The target is ribosomal RNA large subunit methyltransferase H from Alphaproteobacteria.

Target sequence: MKIIIFAFGSFNNSPYKIIFEEFIKRITFKIELRELKLKNANNLNSDLLKQKECEIILNNIKKDDVIIALDEKGKQLDSVEFSKIINNYRINCSRDIIFILGGADGLDQMIIKRANLVMSLSKMTLPHLMARIVLIEQIYRAQTIINNHPYHRV

Starting nanobody, numbered sequentially: QVQLQESGGGLVQAGGSLKLSCTASGLISSLQAMGWFRQIARKKREFVASIEIVLGKKNYLDSVKGRFIISRDDAKNTLYLQMNSLKPEDTAVYYCAASKTLIASLSEEWFDYWGQGTQVTVSS

Backbone model:
Amino acid sequence: MKIIIFAFGSFNNSPYKIIFEEFIKRITFKIELRELKLKNANNLNSDLLKQKECEIILNNIKKDDVIIALDEKGKQLDSVEFSKIINNYRINCSRDIIFILGGADGLDQMIIKRANLVMSLSKMTLPHLMARIVLIEQIYRAQTIINNHPYHRV
Amino acid sequence: QVQLQESGGGLVQAGGSLKLSCTASGLISSLQAMGWFRQIARKKREFVASIEIVLGKKNYLDSVKGRFIISRDDAKNTLYLQMNSLKPEDTAVYYCAASKTLIASLSEEWFDYWGQGTQVTVSS
């Protein structure tokens, strides 16, 4: 079982890349980030961009993969709840767990309907690179809760 | 494929109680949530209650909150709806439903599997 994060666009030389990599080092699960790319994205309107991103995502997942879609209107979980869900998937699923971060315009409804969980990181709007940091920190935190590490207090 | 079978419906006087059951079979490991919907004659089905499989969180239609109790027996793969203090307006066909997706929305479009329904009639 592997955790895969799908996101559009690259960190490039962003300071966020360093922070992301520090959390990756602390995570003992097999985990990777896949930076998906959409050609000529700046020339597409919101609906067409979401449709093209959806096509790329669907071509990169398997039928039995566990899909966690991140959407602003998704279910809000506290860190303990998130850890319980992740642990349940880890124990009961031999397939990959795929987190999907949409582009600036969110996720196509086909992805939302395919997902096993539709969750939100915040009611507040987050920049896309910041969203990656929040996600990887919460995955690390979920690991620490599962393993009773004192990083998560209360 | 998941199959859902309801039982426990019937006729009851106002103020009375009924307990509905729904047994799930097939690929039940894929389920993230289960719930009850009801259809009053010639109206759209409305959400009544749901329970999340992993977290155990329960949600209720406001008009049944405090009167209806949803629960689940994992060993028997059976969903229950204990209906207390029944009113004539609770008269409906009650459907068991299950979803592969955990999401904040409680609308029927998110439920992938449905039972045949069981009639509950509350006389005044």
């Amino acid at each position: 079982m592997k955790i895969i994060i799908f996101a559009f666009g690259s960190f490039n030389n962003s300071p966020y890349k360093i922070i992301f990599e520090e959390f990756i080092k602390r995570i003992t699960f097999k985990i990777e980030l896949r930076e998906l790319k959409l050609k000529n994205a700046n020339n597409l309107n919101s609906d067409l961009l979401k449709q093209k991103e959806c096509e790329i995502i669907l071509n990169n997942i398997k039928k039995d993969d566990v899909i966690i879609a991140l959407d602003e209107k998704g279910k809000q979980l506290d860190s303990v709840e998130f850890s319980k869900i992740i642990n349940n998937y880890r124990i009961n699923c031999s397939r990959d767990i795929i987190f999907i971060l949409g582009g600036a315009d969110g996720l196509d409804q086909m992805i939302i309907k395919r997902a096993n969980l539709v969750m939100s990181l915040s009611k507040m709007t987050l920049p896309h690179l910041m969203a990656r940091i929040v996600l990887i920190e919460q995955i690390y935190r979920a690991q620490t809760i599962i393993n009773n590490h004192p990083y998560h207090r209360v | 494929q998941v199959q859902l079978q309801e039982s426990g419906g019937g006729l009851v006087q106002a103020g009375g109680s009924l307990k509905l059951s729904c047994t799930a079979s097939g690929l039940i490991s894929s389920l993230q949530a289960m719930g009850w919907f009801r259809q009053i004659a010639r109206k759209k089905r409305e959400f009544v209650a749901s329970i999340e499989i992993v977290l155990g969180k329960k949600n209720y239609l406001d008009s049944v909150k405090g009167r209806f109790i949803i629960s689940r027996d994992d060993a028997k793969n059976t969903l229950y709806l204990q209906m207390n203090s029944l009113k004539p307006e609770d008269t409906a066909v009650y459907y068991c439903a299950a979803s592969k997706t955990l999401i904040a929305s409680l609308s029927e479009e998110w439920f992938d599997y449905w039972g045949q329904g069981t009639q509950v009639t509350v006389s005044s």

All structures and outcomes here are computed, so a prediction, not an assay, decides each comparison.

## Step 1: L55I+K57L+A104M

In the binder's CDR2, Leu55 rests against the target's helical Glu81, Lys84 and Ile85, while Lys57 forms a salt bridge with Glu81 and lies near the like-charged Lys75. Ala104, in CDR3, touches that same target lysine.

This variant should bind far less avidly than the baseline, the best design so far. It has no reliable modelled pose. Losing the salt bridge may hurt, but the mutations cannot be judged separately.

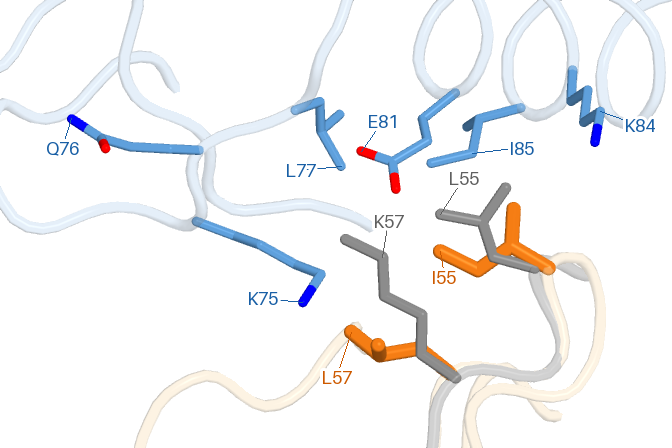
L55I and K57L overlaid on the earlier pose near Lys75, Glu81, Lys84 and Ile85, with old side chains gray, new ones orange and target residues blue. Throughout, dashed lines are the polar contacts of just the one model drawn; the text goes by what most predictions agree on, which may be fewer bonds.

## Step 2: V54Y+L55K+L102K

Binder Val54 contacts the target's Ile85 and Asn88, next to Leu55. In CDR3, Leu102 lies against target Lys75 and Leu117 and makes backbone hydrogen bonds with Asn116 and Val118.

The variant is predicted to be a much worse binder, again without a dependable pose. Placing lysines near target lysines may be costly, though no single cause is isolated.

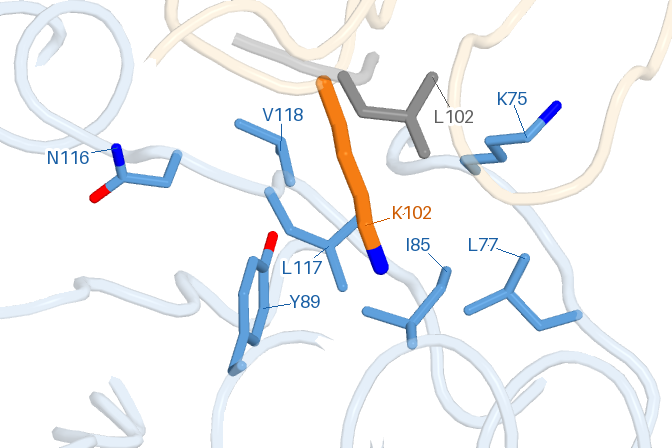
L102K overlaid on the earlier pose near target Lys75, Asn116, Leu117 and Val118.

## Step 3: I103Y

The binder's Ile103, in CDR3, leans on Val118 in a target strand.

I103Y is predicted to strengthen binding and becomes the baseline. Tyrosine keeps Val118 and reaches target Gly74, although binder Ala104 loses its contact with Lys75. A broad ring probably covers the exposed backbone at this glycine better than isoleucine can.

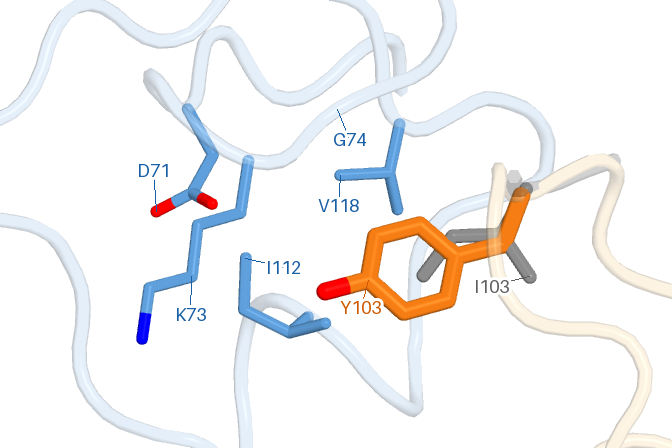
I103Y with target Lys73, Gly74 and Val118.

## Step 4: L102V

Binder Leu102 combines side-chain contacts to target Lys75 and Leu117 with backbone bonds to Asn116 and Val118.

The binder with L102V should bind less avidly, so leucine stays. Valine keeps all these partners, leaving the drop unexplained by contacts alone. Its shorter side chain may fill the space less well.

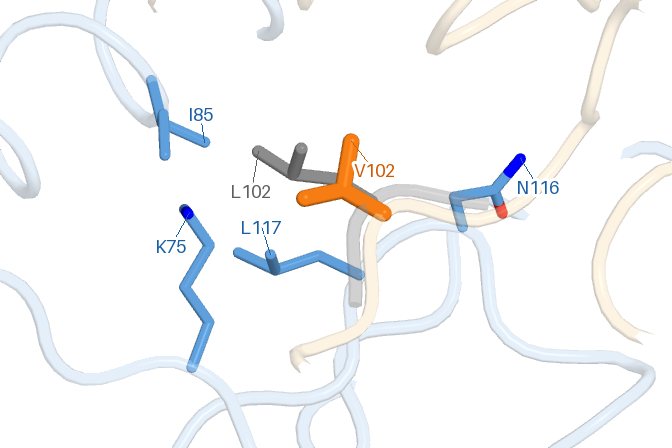
L102V with target Lys75, Asn116 and Leu117.

## Step 5: L55M

Here binder Leu55, which sits on target Glu81, Lys84 and Ile85, changes alone.

L55M is expected to make a far worse binder and is dropped. Methionine touches the same residues, and binder Thr101 even gains a hydrogen bond to the target's Lys113 backbone. The contacts do not explain the loss; perhaps a flexible, unbranched chain fits less snugly.

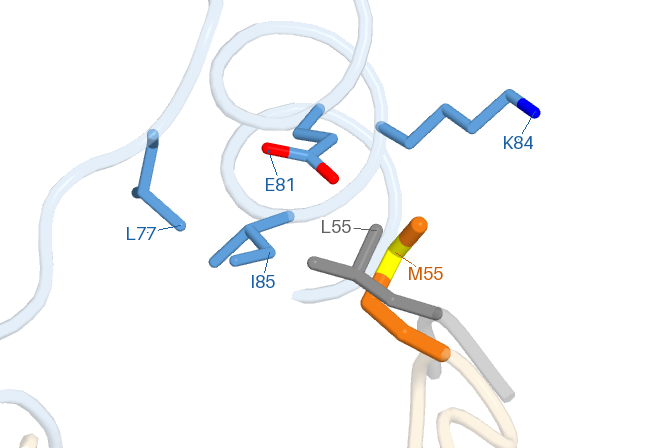
L55M with target Glu81, Lys84 and Ile85.

## Step 6: L55Y

An aromatic ring now replaces binder Leu55 against the same target helix.

L55Y is predicted to weaken binding greatly, and the baseline stands. Tyrosine keeps target Glu81 and Lys84, but both it and binder Val54 lose Ile85, while Ala104 regains Lys75. The ring probably disturbs how CDR2 sits on this hydrophobic spot.

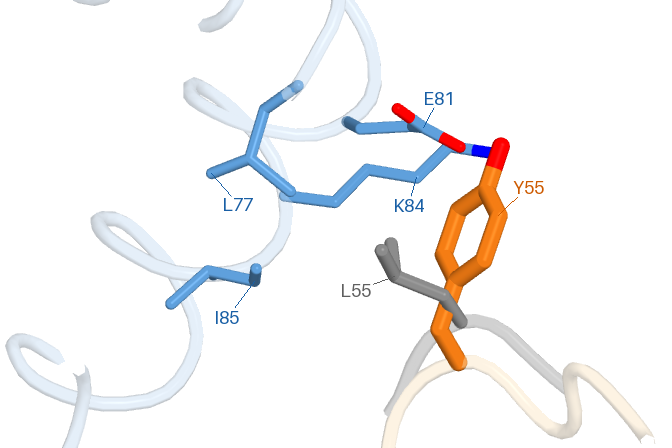
L55Y with target Glu81, Lys84 and Ile85.

## Step 7: T101Q

Binder Thr101, in CDR3, nestles against target Ala115 and hydrogen-bonds to its backbone.

With T101Q, the binder should hold the target much less avidly, so threonine stays. Glutamine bonds to the backbones of target Ile112 and Ala115 but no longer packs against the alanine. A compact, close fit seems to matter more than another hydrogen bond.

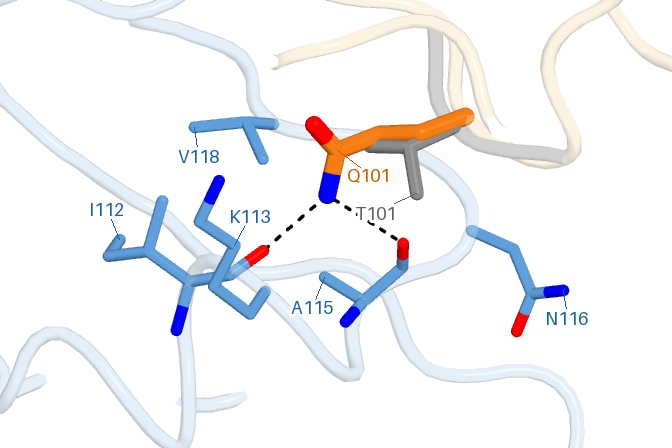
T101Q with target Ile112, Lys113 and Ala115.

## Step 8: V54I

The binder's Val54 meets the target helix at Ile85 and Asn88.

The V54I variant is predicted to be a better binder and becomes the baseline. Isoleucine keeps both contacts and adds target Tyr89. Its extra carbon likely fills spare room while preserving valine's branched shape.

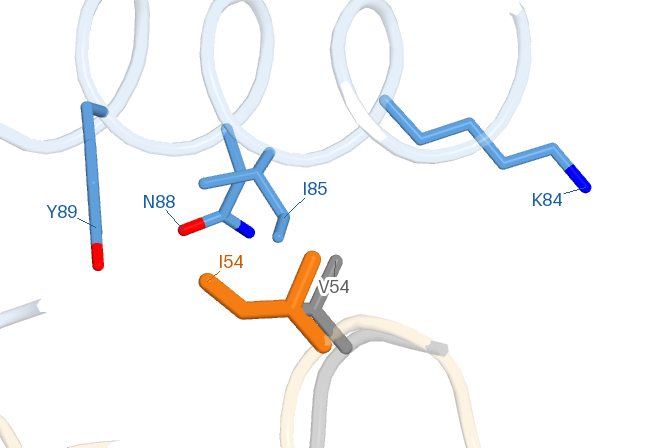
V54I with target Ile85, Asn88 and Tyr89.

## Step 9: G56K

Binder Gly56, in CDR2, has no lasting contact with the target.

G56K is predicted to leave binding about unchanged and is not kept. Lysine finds no steady partner either, probably because it faces solvent.

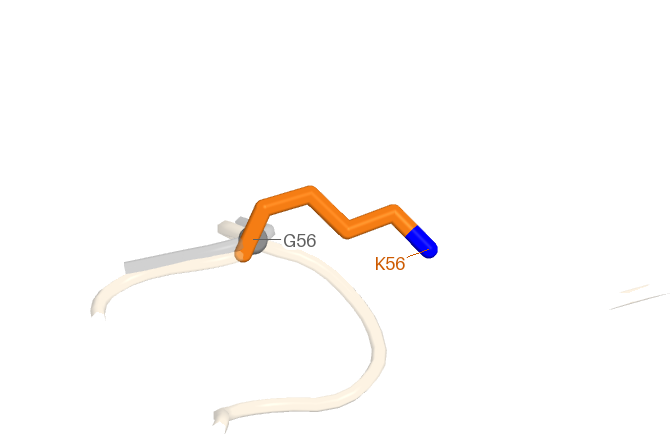
G56K, with no target residue close enough to draw.

## Step 10: I54F

Binder Ile54 spans target Ile85, Asn88 and Tyr89.

The I54F binder should bind far less avidly, so isoleucine remains. Phenylalanine trades target Tyr89 for Lys84, and binder Gln32 in CDR1 also stops packing against Tyr89. Ala104 gains contacts with target Gly74 and Lys75, evidently too little to compensate. The ring is probably too bulky for the space isoleucine fills.

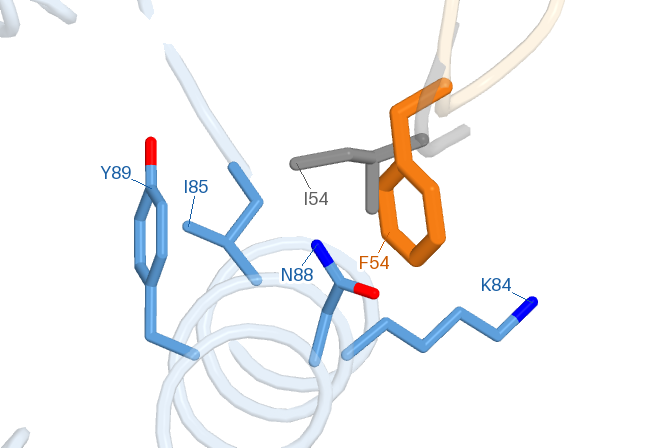
I54F with target Lys84, Ile85, Asn88 and Tyr89.

## Step 11: L106H

Binder Leu106 belongs to CDR3 but does not consistently touch the target.

The L106H variant is expected to be about as good a binder as the baseline and is set aside. Histidine also stays clear of the target, which likely explains the tolerance.

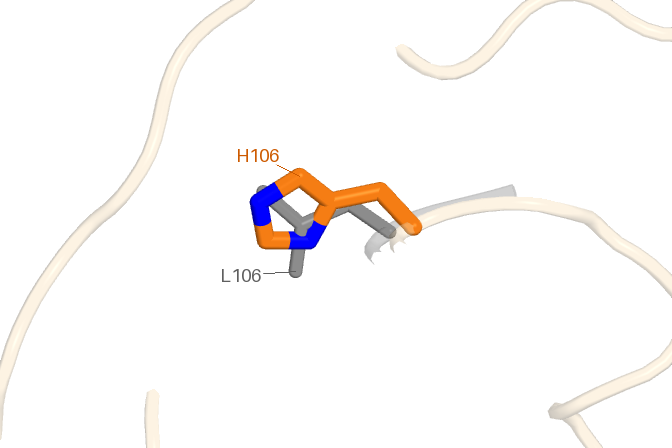
L106H, with no target residue near enough to show.

## Step 12: K58T+S99A+A104S

Binder Lys58 in CDR2 and Ser99 in CDR3 lack stable target contacts. Ala104 only grazes the target loop at Lys73, Gly74 and Lys75.

Together these mutations are predicted to strengthen binding, and all three enter the baseline. Thr58 and Ala99 remain off the interface, while Ser104 hydrogen-bonds to the target's Lys73 backbone and rests on Lys75. A small polar residue plausibly suits this loop, but the other mutations could help by shaping the binder, so the credit belongs to the set.

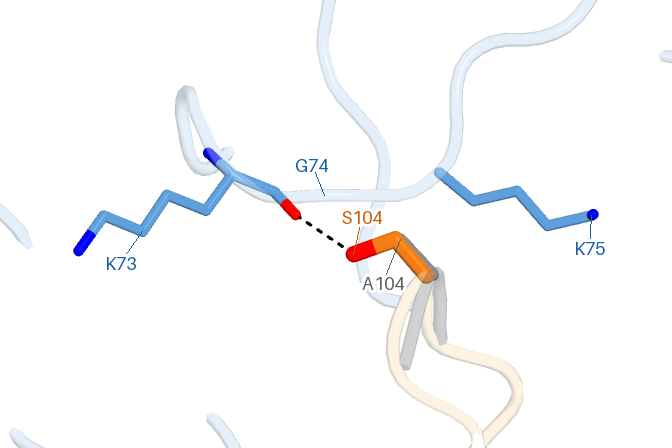
A104S with target Lys73, Gly74 and Lys75.

## Step 13: I54V+L55I+T101N

Binder Ile54 and Leu55 cover the target helix from Glu81 to Tyr89. Thr101 touches target Ala115 and now bonds to the backbones of both Lys113 and Ala115.

This combination should bind much less avidly and is discarded. No trustworthy pose emerges. Undoing V54I probably contributes, but the share of each mutation is unknown.

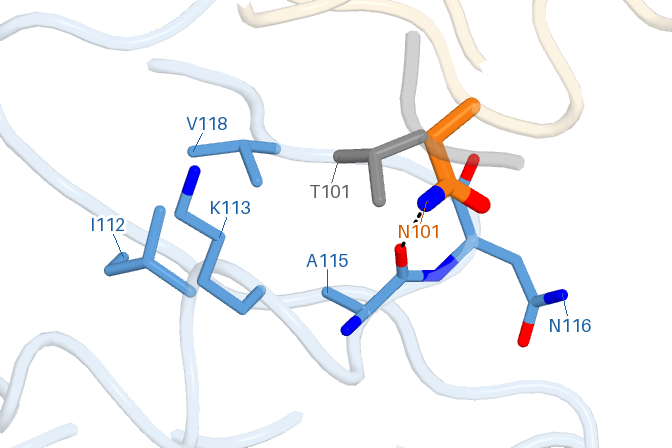
T101N overlaid near target Lys113 and Ala115.

## Step 14: Y103F

In the current baseline, binder Tyr103 lies across target Lys73, Gly74 and Val118.

Y103F is predicted to give an equally good binder, or nearly so, and tyrosine is retained. Phenylalanine preserves these contacts, suggesting that the ring, rather than its hydroxyl, supplies the benefit seen in step 3.

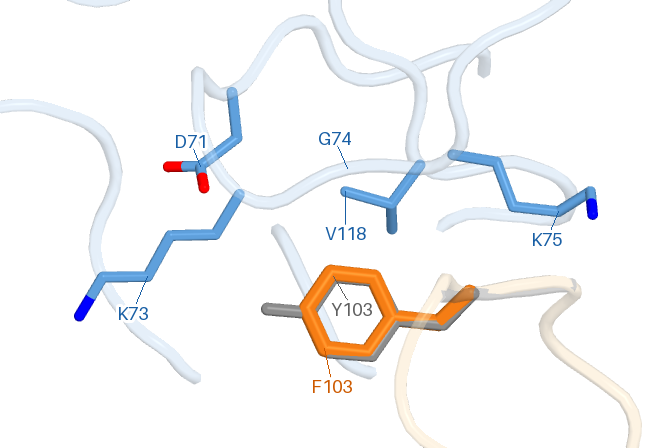
Y103F with target Lys73, Gly74 and Val118.

## Step 15: W110H

Binder Trp110, in CDR3, rests on Ile112 and Lys113 of a second target helix.

W110H is predicted to weaken binding and is not adopted. Histidine holds neither contact, and binder Glu109 loses its backbone hydrogen bond to Lys113. Tyr103 gains target Ile112 but loses Gly74. The large indole probably both covers this helix and steadies the surrounding loop.

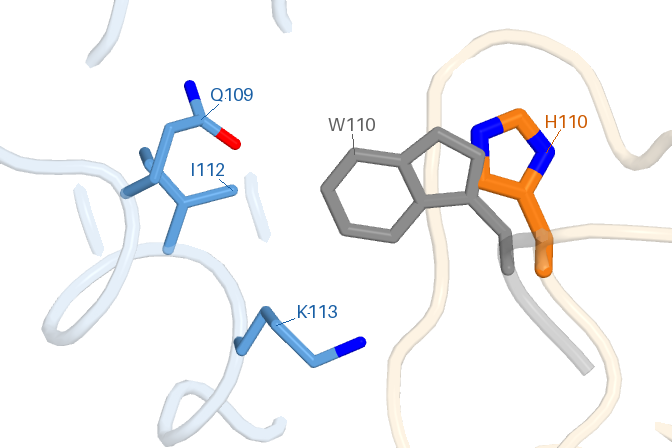
W110H with target Gln109, Ile112 and Lys113.

## Step 16: L55E

An acidic side chain replaces binder Leu55 beside target Glu81, Lys84 and Ile85.

The binder with L55E should bind far less avidly, so leucine stays. Glutamate touches the same residues but brings its negative charge close to Glu81. Repulsion may add to the cost, although the neutral replacements also fared badly, pointing to a need for leucine's particular shape.

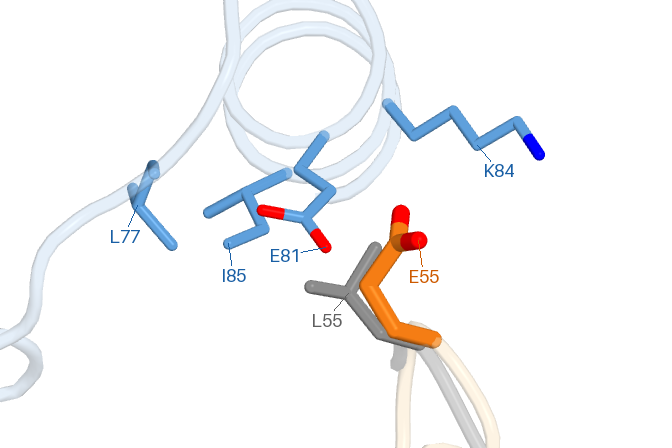
L55E with target Glu81, Lys84 and Ile85.

## What this target wants from a binder

The best design is the step 12 baseline, carrying V54I+K58T+S99A+I103Y+A104S. It has a confidently modelled interface and is predicted to bind far better than the starting nanobody.

Final sequence: QVQLQESGGGLVQAGGSLKLSCTASGLISSLQAMGWFRQIARKKREFVASIEIILGKTNYLDSVKGRFIISRDDAKNTLYLQMNSLKPEDTAVYYCAAAKTLYSSLSEEWFDYWGQGTQVTVSS

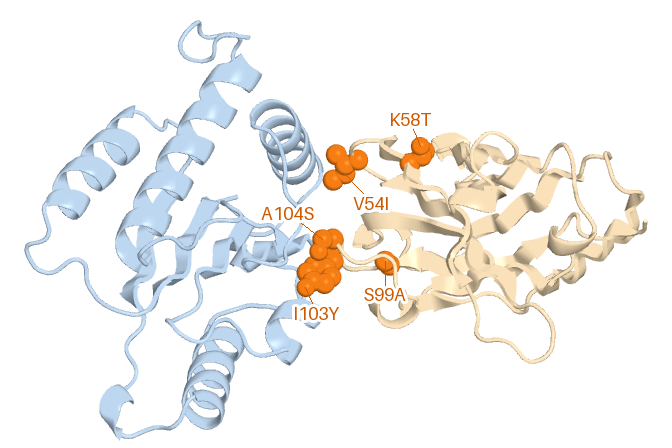
The final complex, with the target pale blue, the binder pale orange and side chains that differ from the start as orange spheres.

In CDR2, the predictions favor branched aliphatic residues against the helix around target Ile85: isoleucine at binder position 54 and leucine at 55. Binder Glu52 and Lys57 form salt bridges with target Lys75 and Glu81, respectively, and Gln32 in CDR1 bonds to Tyr89, though none is tested alone.

In CDR3, they favor a compact threonine at 101 against target Ala115, leucine at 102 with its backbone paired to Asn116 and Val118, and an aromatic ring at 103 over Gly74 and Val118. Tryptophan at 110 covers target Ile112 and Lys113. Serine at 104 appears to suit the Lys73 loop, although its benefit is not isolated. Binder positions 56 and 106 tolerate the changes tried.

The predictions argue against a bulky ring at 54, any tested replacement of Leu55, a longer polar chain at 101, and smaller residues at 102 or 110. Throughout, a close fit appears to matter more than simply adding contacts.